# Minibinder substitutions against a UbiD family decarboxylase

A loop tyrosine anchors this site on the target, a UbiD family decarboxylase, with side chains from three helices of a 66-residue minibinder gathered around it. All structures and effects described here are computed predictions, untested by experiment.

Target sequence: MTAPDGYQPIPYDAKGLRGLPARIVGELPLEYDLPEDIKDVVIADDEPNIYSELAVYIPGHPDRQSAVSYDALEVQGWHQPG

Starting binder: QSILDIGKRLLHESPEFRQRLPQAMREFAREHPEFGTSNPAKRSPAAQQAAEEFLEAFIREFLAAQ

Predicted structure:
């Protein structure tokens, strides 16, 4: 289902995610290393790690990244390439 | 070819594996808080080793059930 505000679930092998805004919508690790009330992030890399996590950061702070499972994120403004 | 390489391929090829792996890792993280952080730099070498061993076992069990 495509959301009217442009947020949508991320397929595992999505391309063109880098630099796009995203929101955290699922369960997070017990020790969330971003401020607890901040759910808006930017995707740092298209490639998930072996645990299926995407690198993200708080807007304006790209040098401080965190890992969030792709199934806990929705991305804004993303169009499937091709 | 390592078991972890097989897991990487399964992430690309298996919707079922993609659905199940995040839940398995969340369960692992509850029992290993030192891994459960959103900051990978805080994941100690021991926590990373335990996570890799858990992931290998998960992959083997997934393949055996196919």
């Amino acid at each position: 289902m495509t959301a009217p505000d442009g947020y949508q679930p991320i397929p595992y092998d999505a391309k063109g995610l880098r630099g796009l805004p995203a929101r955290i919508v699922g369960e997070l690790p017990l020790e969330y290393d971003l401020p607890e009330d901040i759910k808006d992030v930017v995707i740092a890399d298209d490639e998930p790690n072996i645990y299926s996590e995407l690198a993200v950061y708080i807007p304006g702070h790209p040098d401080r990244q965190s890992a969030v499972s792709y199934d806990a994120l929705e991305v804004q403004g993303w169009h499937q390439p091709g | 070819q390592s078991i972890l390489d097989i897991g990487k391929r399964l992430l690309h090829e298996s919707p079922e594996f993609r659905q199940r792996l995040p839940q398995a890792m969340r369960e692992f993280a509850r029992e290993h808080p030192e891994f459960g952080t959103s900051n990978p730099a805080k994941r100690s070498p021991a926590a990373q080793q335990a996570a890799e061993e858990f992931l290998e076992a998960f992959i083997r069990e997934f393949l055996a059930a196919q």

That tyrosine is target Tyr51. The target also presents Tyr12, Ile50, Tyr70 and the acidic Glu27, Glu31, Asp33, Glu53 and Asp71. Substitutions are always in the binder, and each variant is built on the current lead, the best design so far.

## p.Arg26Lys and p.Glu52Asp

This variant is predicted to bind as tightly as the starting design, which remains the current lead. Lys26 keeps the salt bridge to target Asp71 but leaves Glu27. Target Tyr51 gains a hydrogen bond from binder Asp52 and loses contact with binder Leu21.

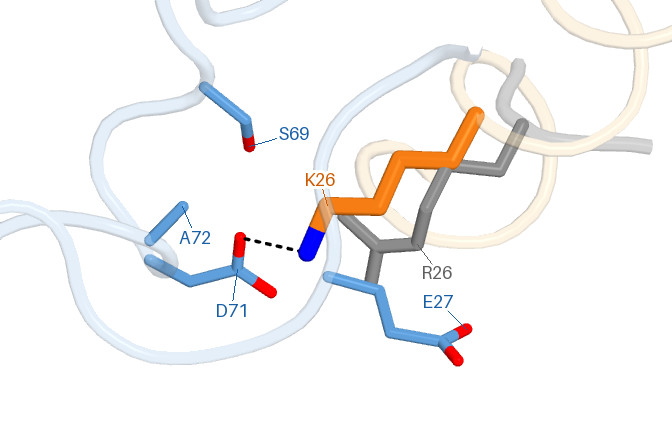
Close-up of p.Arg26Lys, with the old side chain gray, the new one orange and target Glu27, Ser69 and Asp71 blue. Only one of the repeated predictions is pictured each time, with dashes for its possible hydrogen bonds; only those that persist from model to model count as bonds in the text.

## p.Lys8Arg and p.Glu52Lys

Predicted affinity comes out even with the current lead, so neither substitution is kept. Arg8 makes a new contact with target Ile50, while Lys52, like the glutamate it replaces, only grazes target Tyr51.

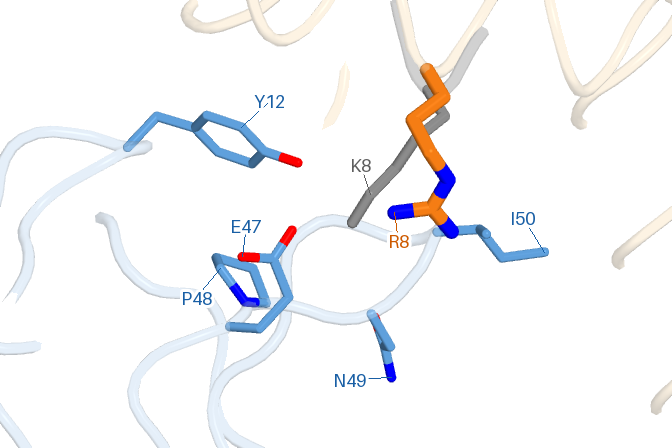
p.Lys8Arg beside target Tyr12, Asn49 and Ile50.

## p.Pro15Ala

With p.Pro15Ala, the binder is expected to bind just as before, and the current lead stands. Neither residue at this helix 2 position touches the target consistently.

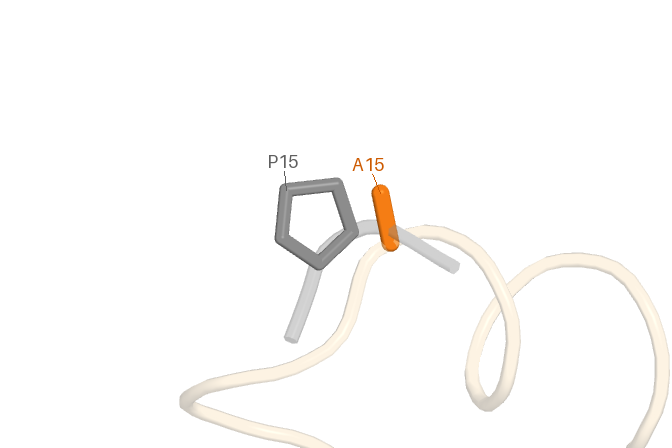
p.Pro15Ala, with no target residue near enough to draw.

## p.Thr37Gly and p.Ser38Val

This pair likely makes the modelled binder neither tighter nor looser, and is not retained. Hydrogen bonds from these positions to the target backbone at Glu31, Asp33 and Ala67 disappear, suggesting that they contribute little overall.

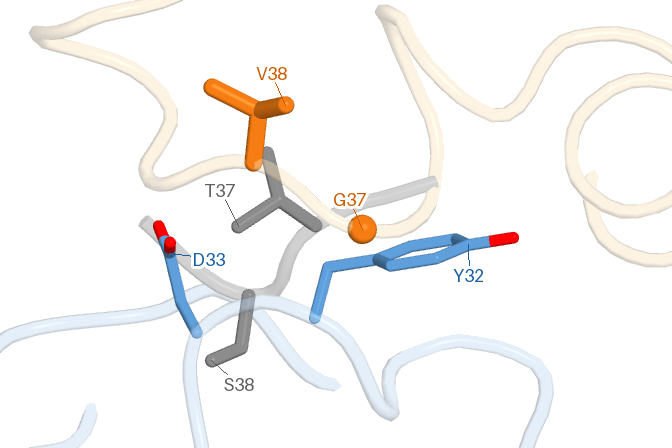
p.Thr37Gly and p.Ser38Val near target Tyr32 and Asp33, with the old binder laid onto the new pose.

## p.Met25Arg and p.Arg26Asp

The predicted complex is far less tight than the current lead's, and the variant is dropped. It has no reliable placement on the target. Met25 ordinarily rests on target Tyr51 and Arg26 pairs with target Asp71, so a buried charge, repulsion between carboxylates, or both could be responsible.

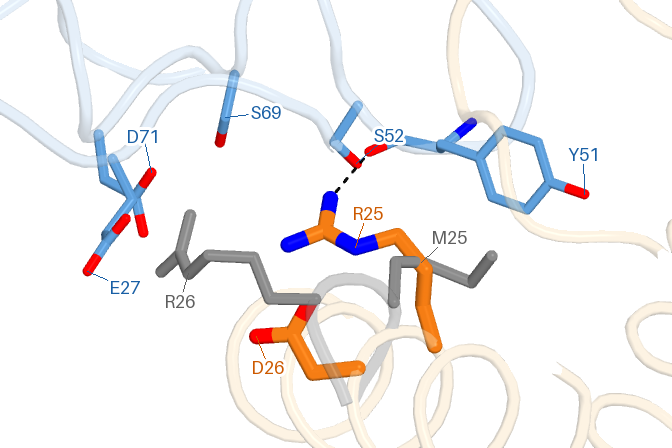
p.Met25Arg and p.Arg26Asp with target Glu27, Tyr51 and Asp71.

## p.Ala29Arg

Computed affinity comes out level with the current lead, which stays. Unlike alanine, Arg29 reaches target Pro29 and forms a salt bridge with target Glu53. Contacts lost at binder Arg26, Ser38 and Pro40 may offset that gain.

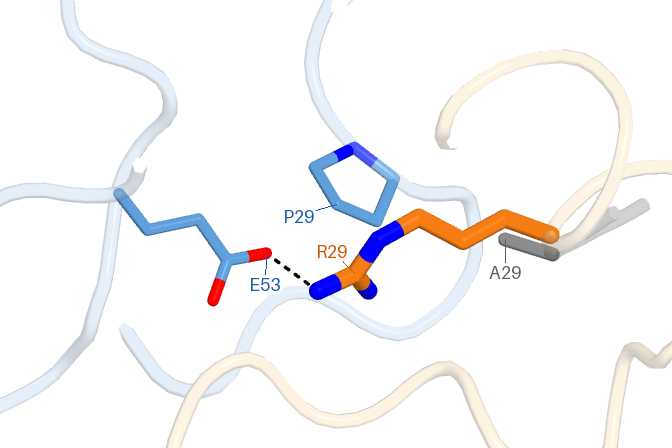
p.Ala29Arg beside target Pro29 and Glu53.

## p.Ala51Val

With p.Ala51Val, the binder is predicted to bind far less avidly, so alanine stays. Binder Ala51 sits against target Tyr51, and the variant cannot be placed with confidence. There is probably no room here for valine's two extra methyl groups.

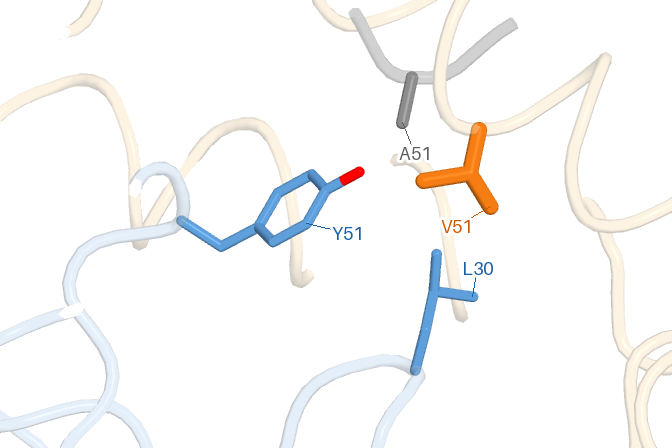
p.Ala51Val with target Leu30 and Tyr51.

## p.Leu21Lys and p.Thr37Lys

Together these substitutions make a tighter binder in the prediction, and the variant becomes the current lead. Lys21 preserves leucine's packing against target Tyr51 and adds hydrogen bonds to target Ser52 and the Ile50 backbone. Lysine suits such a spot because its hydrocarbon stem can lie on a ring while its amine reaches polar partners.

Lys37 replaces a hydrogen bond to the backbone of target Glu31 with packing and a salt bridge to that residue. Either lysine, or both, may supply the gain.

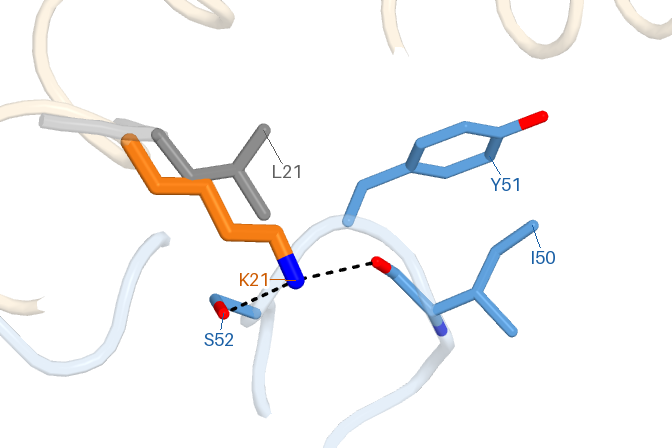
p.Leu21Lys among target Ile50, Tyr51 and Ser52.

## p.Pro22Ser and p.Phe35Lys

The modelled complex holds far less tightly than the current lead's, and the pair is discarded. Ser22 gives up proline's packing on target Tyr70 and Asp71, while Lys35 only brushes target Tyr51, where phenylalanine packs. Losing either nonpolar surface could explain the drop.

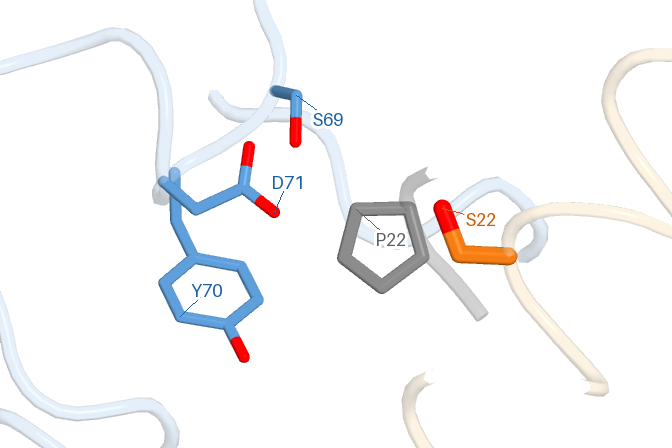
p.Pro22Ser near target Ser69, Tyr70 and Asp71.

## p.Arg43Asn

Set against the current lead, predicted affinity comes out behind, and arginine is retained. The short, neutral Asn43 loses the salt bridge to target Glu53 and finds no stable partner. Binder Lys37 pairs with that glutamate instead, apparently without making up the loss.

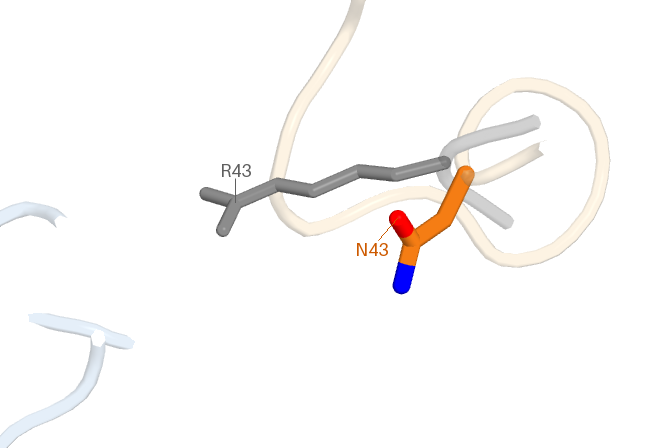
p.Arg43Asn, with the old binder laid onto the new pose and no target residue close enough to draw.

## p.Arg26Thr and p.Gly36Ser

With this pair, the modelled binder may well bind just as before, leaving the current lead unchanged. Thr26 loses contact with target Glu27 and the salt bridge to Asp71, while Ser36, like glycine, only skims the target. That salt bridge therefore looks dispensable.

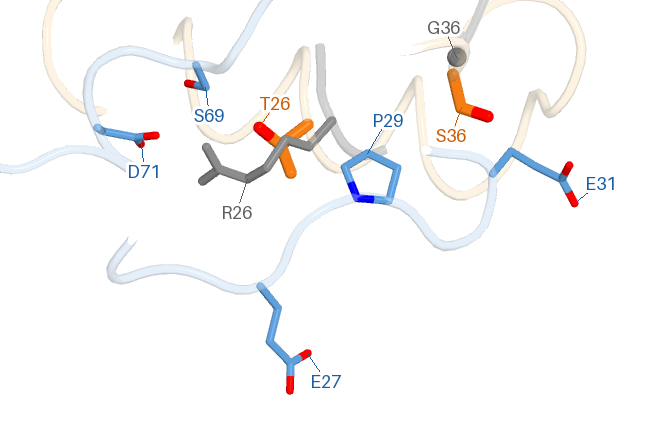
p.Arg26Thr and p.Gly36Ser with target Glu27, Pro29, Glu31 and Asp71.

## p.Arg43Tyr

This substitution is predicted to make a far looser binder than the current lead and is rejected. No dependable bound arrangement emerges. Tyrosine cannot reproduce arginine's salt bridge to target Glu53, and its rigid ring may also fit poorly.

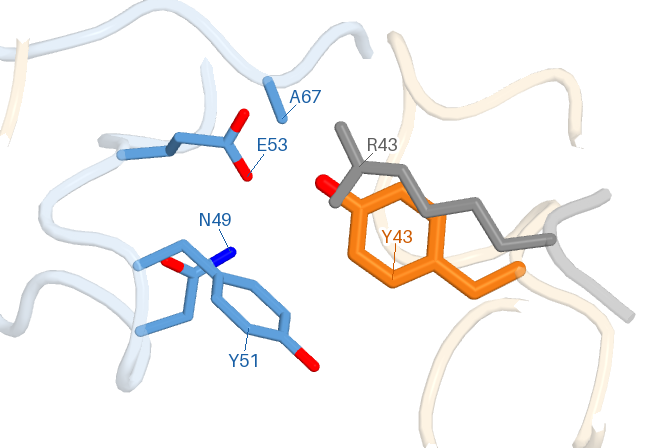
p.Arg43Tyr laid onto the earlier design's pose, with target Asn49, Tyr51, Glu53 and Ala67.

## p.Lys21Ser and p.Pro22Phe

The computed complex is much weaker than the current lead's, so neither substitution carries forward. The binding geometry is uncertain. Ser21 is probably too short to replace lysine across target Ile50, Tyr51 and Ser52, and Phe22 may crowd target Tyr70 and Asp71.

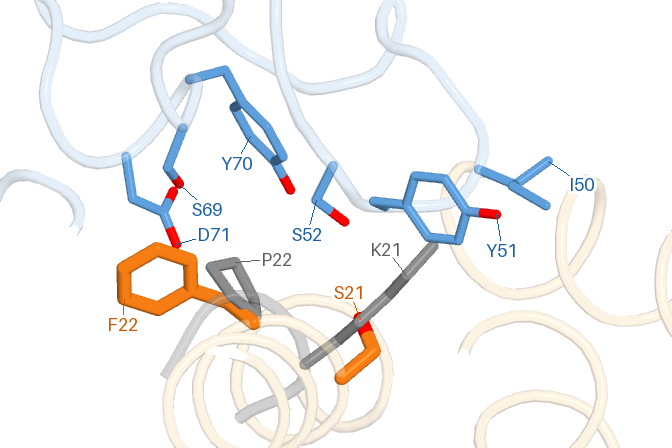
p.Lys21Ser and p.Pro22Phe with target Ile50, Tyr51, Ser52, Tyr70 and Asp71.

## p.His12Leu

Predicted affinity comes out ahead, making this variant the current lead. Binder His12 hydrogen-bonds to target Tyr12 in the preceding lead, whereas leucine packs against it, and binder Arg18 now supplies a hydrogen bond. Nonpolar contact plausibly suits the ring better. Binder Pro33 and Pro40 also gain contacts while Ser38 loses some, so the benefit may not be wholly local.

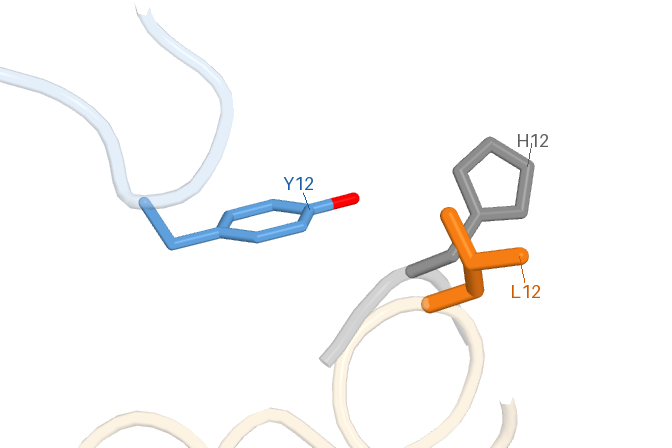
p.His12Leu beside target Tyr12.

## p.Phe35Ile and p.Arg43Lys

With these substitutions, the binder is expected to bind far less avidly, and the current lead is kept. Phe35 packs against target Tyr51 and Glu53, but Ile35 scarcely reaches the tyrosine. Lys43 loses the salt bridge to target Glu53 despite its positive charge, and the binder shifts position. Shape and reach seem to matter, though the two effects cannot be separated.

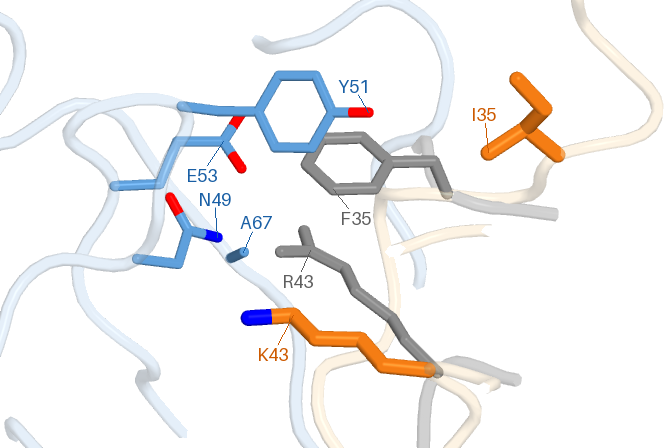
p.Phe35Ile and p.Arg43Lys with target Asn49, Tyr51, Glu53 and Ala67.

## p.Pro22Val and p.Asn39Ala

This pair likely makes the modelled binder tighter, and the variant takes over as the current lead. Val22 retains packing on target Tyr70 and Asp71, and Ala39 on target Gln65, while binder Arg18 loses its backbone hydrogen bond to target Tyr70. These contacts do not explain the gain. Removing a proline from helix 2 might stabilize the binder, but that change is not isolated.

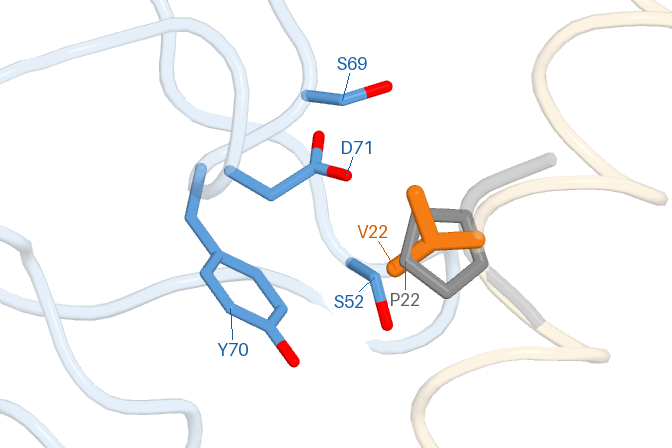
p.Pro22Val near target Ser52, Tyr70 and Asp71.

## p.Arg26Lys

The predicted complex is as tight as the current lead's, so arginine stays. Lys26 keeps the salt bridge to target Asp71 and trades a hydrogen bond to the target's Glu27 backbone for contact with its Ser69.

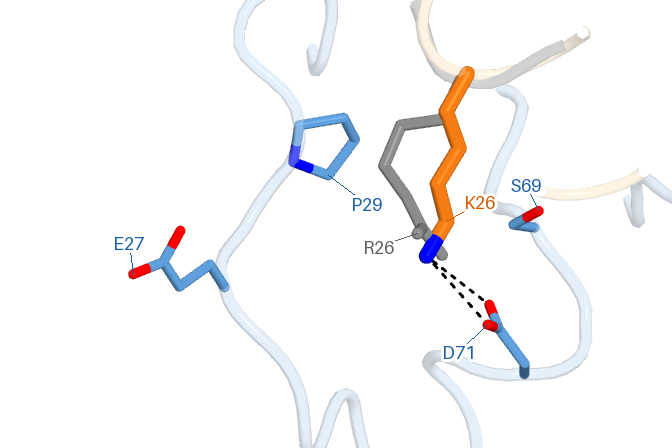
p.Arg26Lys with target Glu27, Ser69 and Asp71.

## The resulting design

The best design carries p.His12Leu, p.Leu21Lys, p.Pro22Val, p.Thr37Lys and p.Asn39Ala. It is predicted to bind far more tightly than the starting design, through a confidently modelled interface.

Final binder: QSILDIGKRLLLESPEFRQRKVQAMREFAREHPEFGKSAPAKRSPAAQQAAEEFLEAFIREFLAAQ

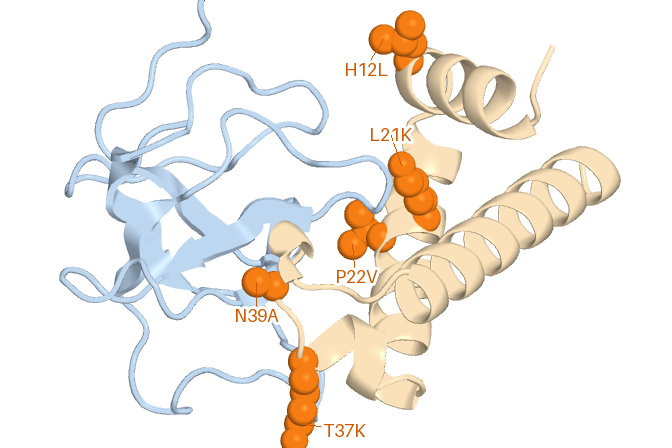
The whole final complex, with the target pale blue, the binder pale orange and side chains that differ from the start as orange spheres.

## What this target wants from a binder

The predictions favor a close fit around target Tyr51, provided by binder Lys21, Met25, Phe35, Ala51 and Leu55. Position 51 appears to need a very small side chain. Methionine at 25 and an aromatic ring at 35 look worth preserving, as does a long hydrogen-bond donor at 21, although this evidence comes from paired substitutions. Elsewhere, the predictions favor leucine at binder position 12, near target Tyr12, and are consistent with a compact nonpolar residue at 22 against target Tyr70.

Positive charge seems to help selectively. Binder Arg43, opposite target Glu53, has the clearest support, since every variant replacing it is predicted to bind more weakly. Binder Lys37 and Ala39 belong to favored pairs but have no separate evidence. An extra salt bridge from binder position 29 brings no net gain, and position 26 tolerates lysine or threonine.

In the binder, the predictions argue against added bulk at 51 and against losing arginine at 43. Less directly, they discourage serine or a large ring at 22, serine at 21, a nonaromatic residue at 35, and arginine at 25 combined with an acid at 26.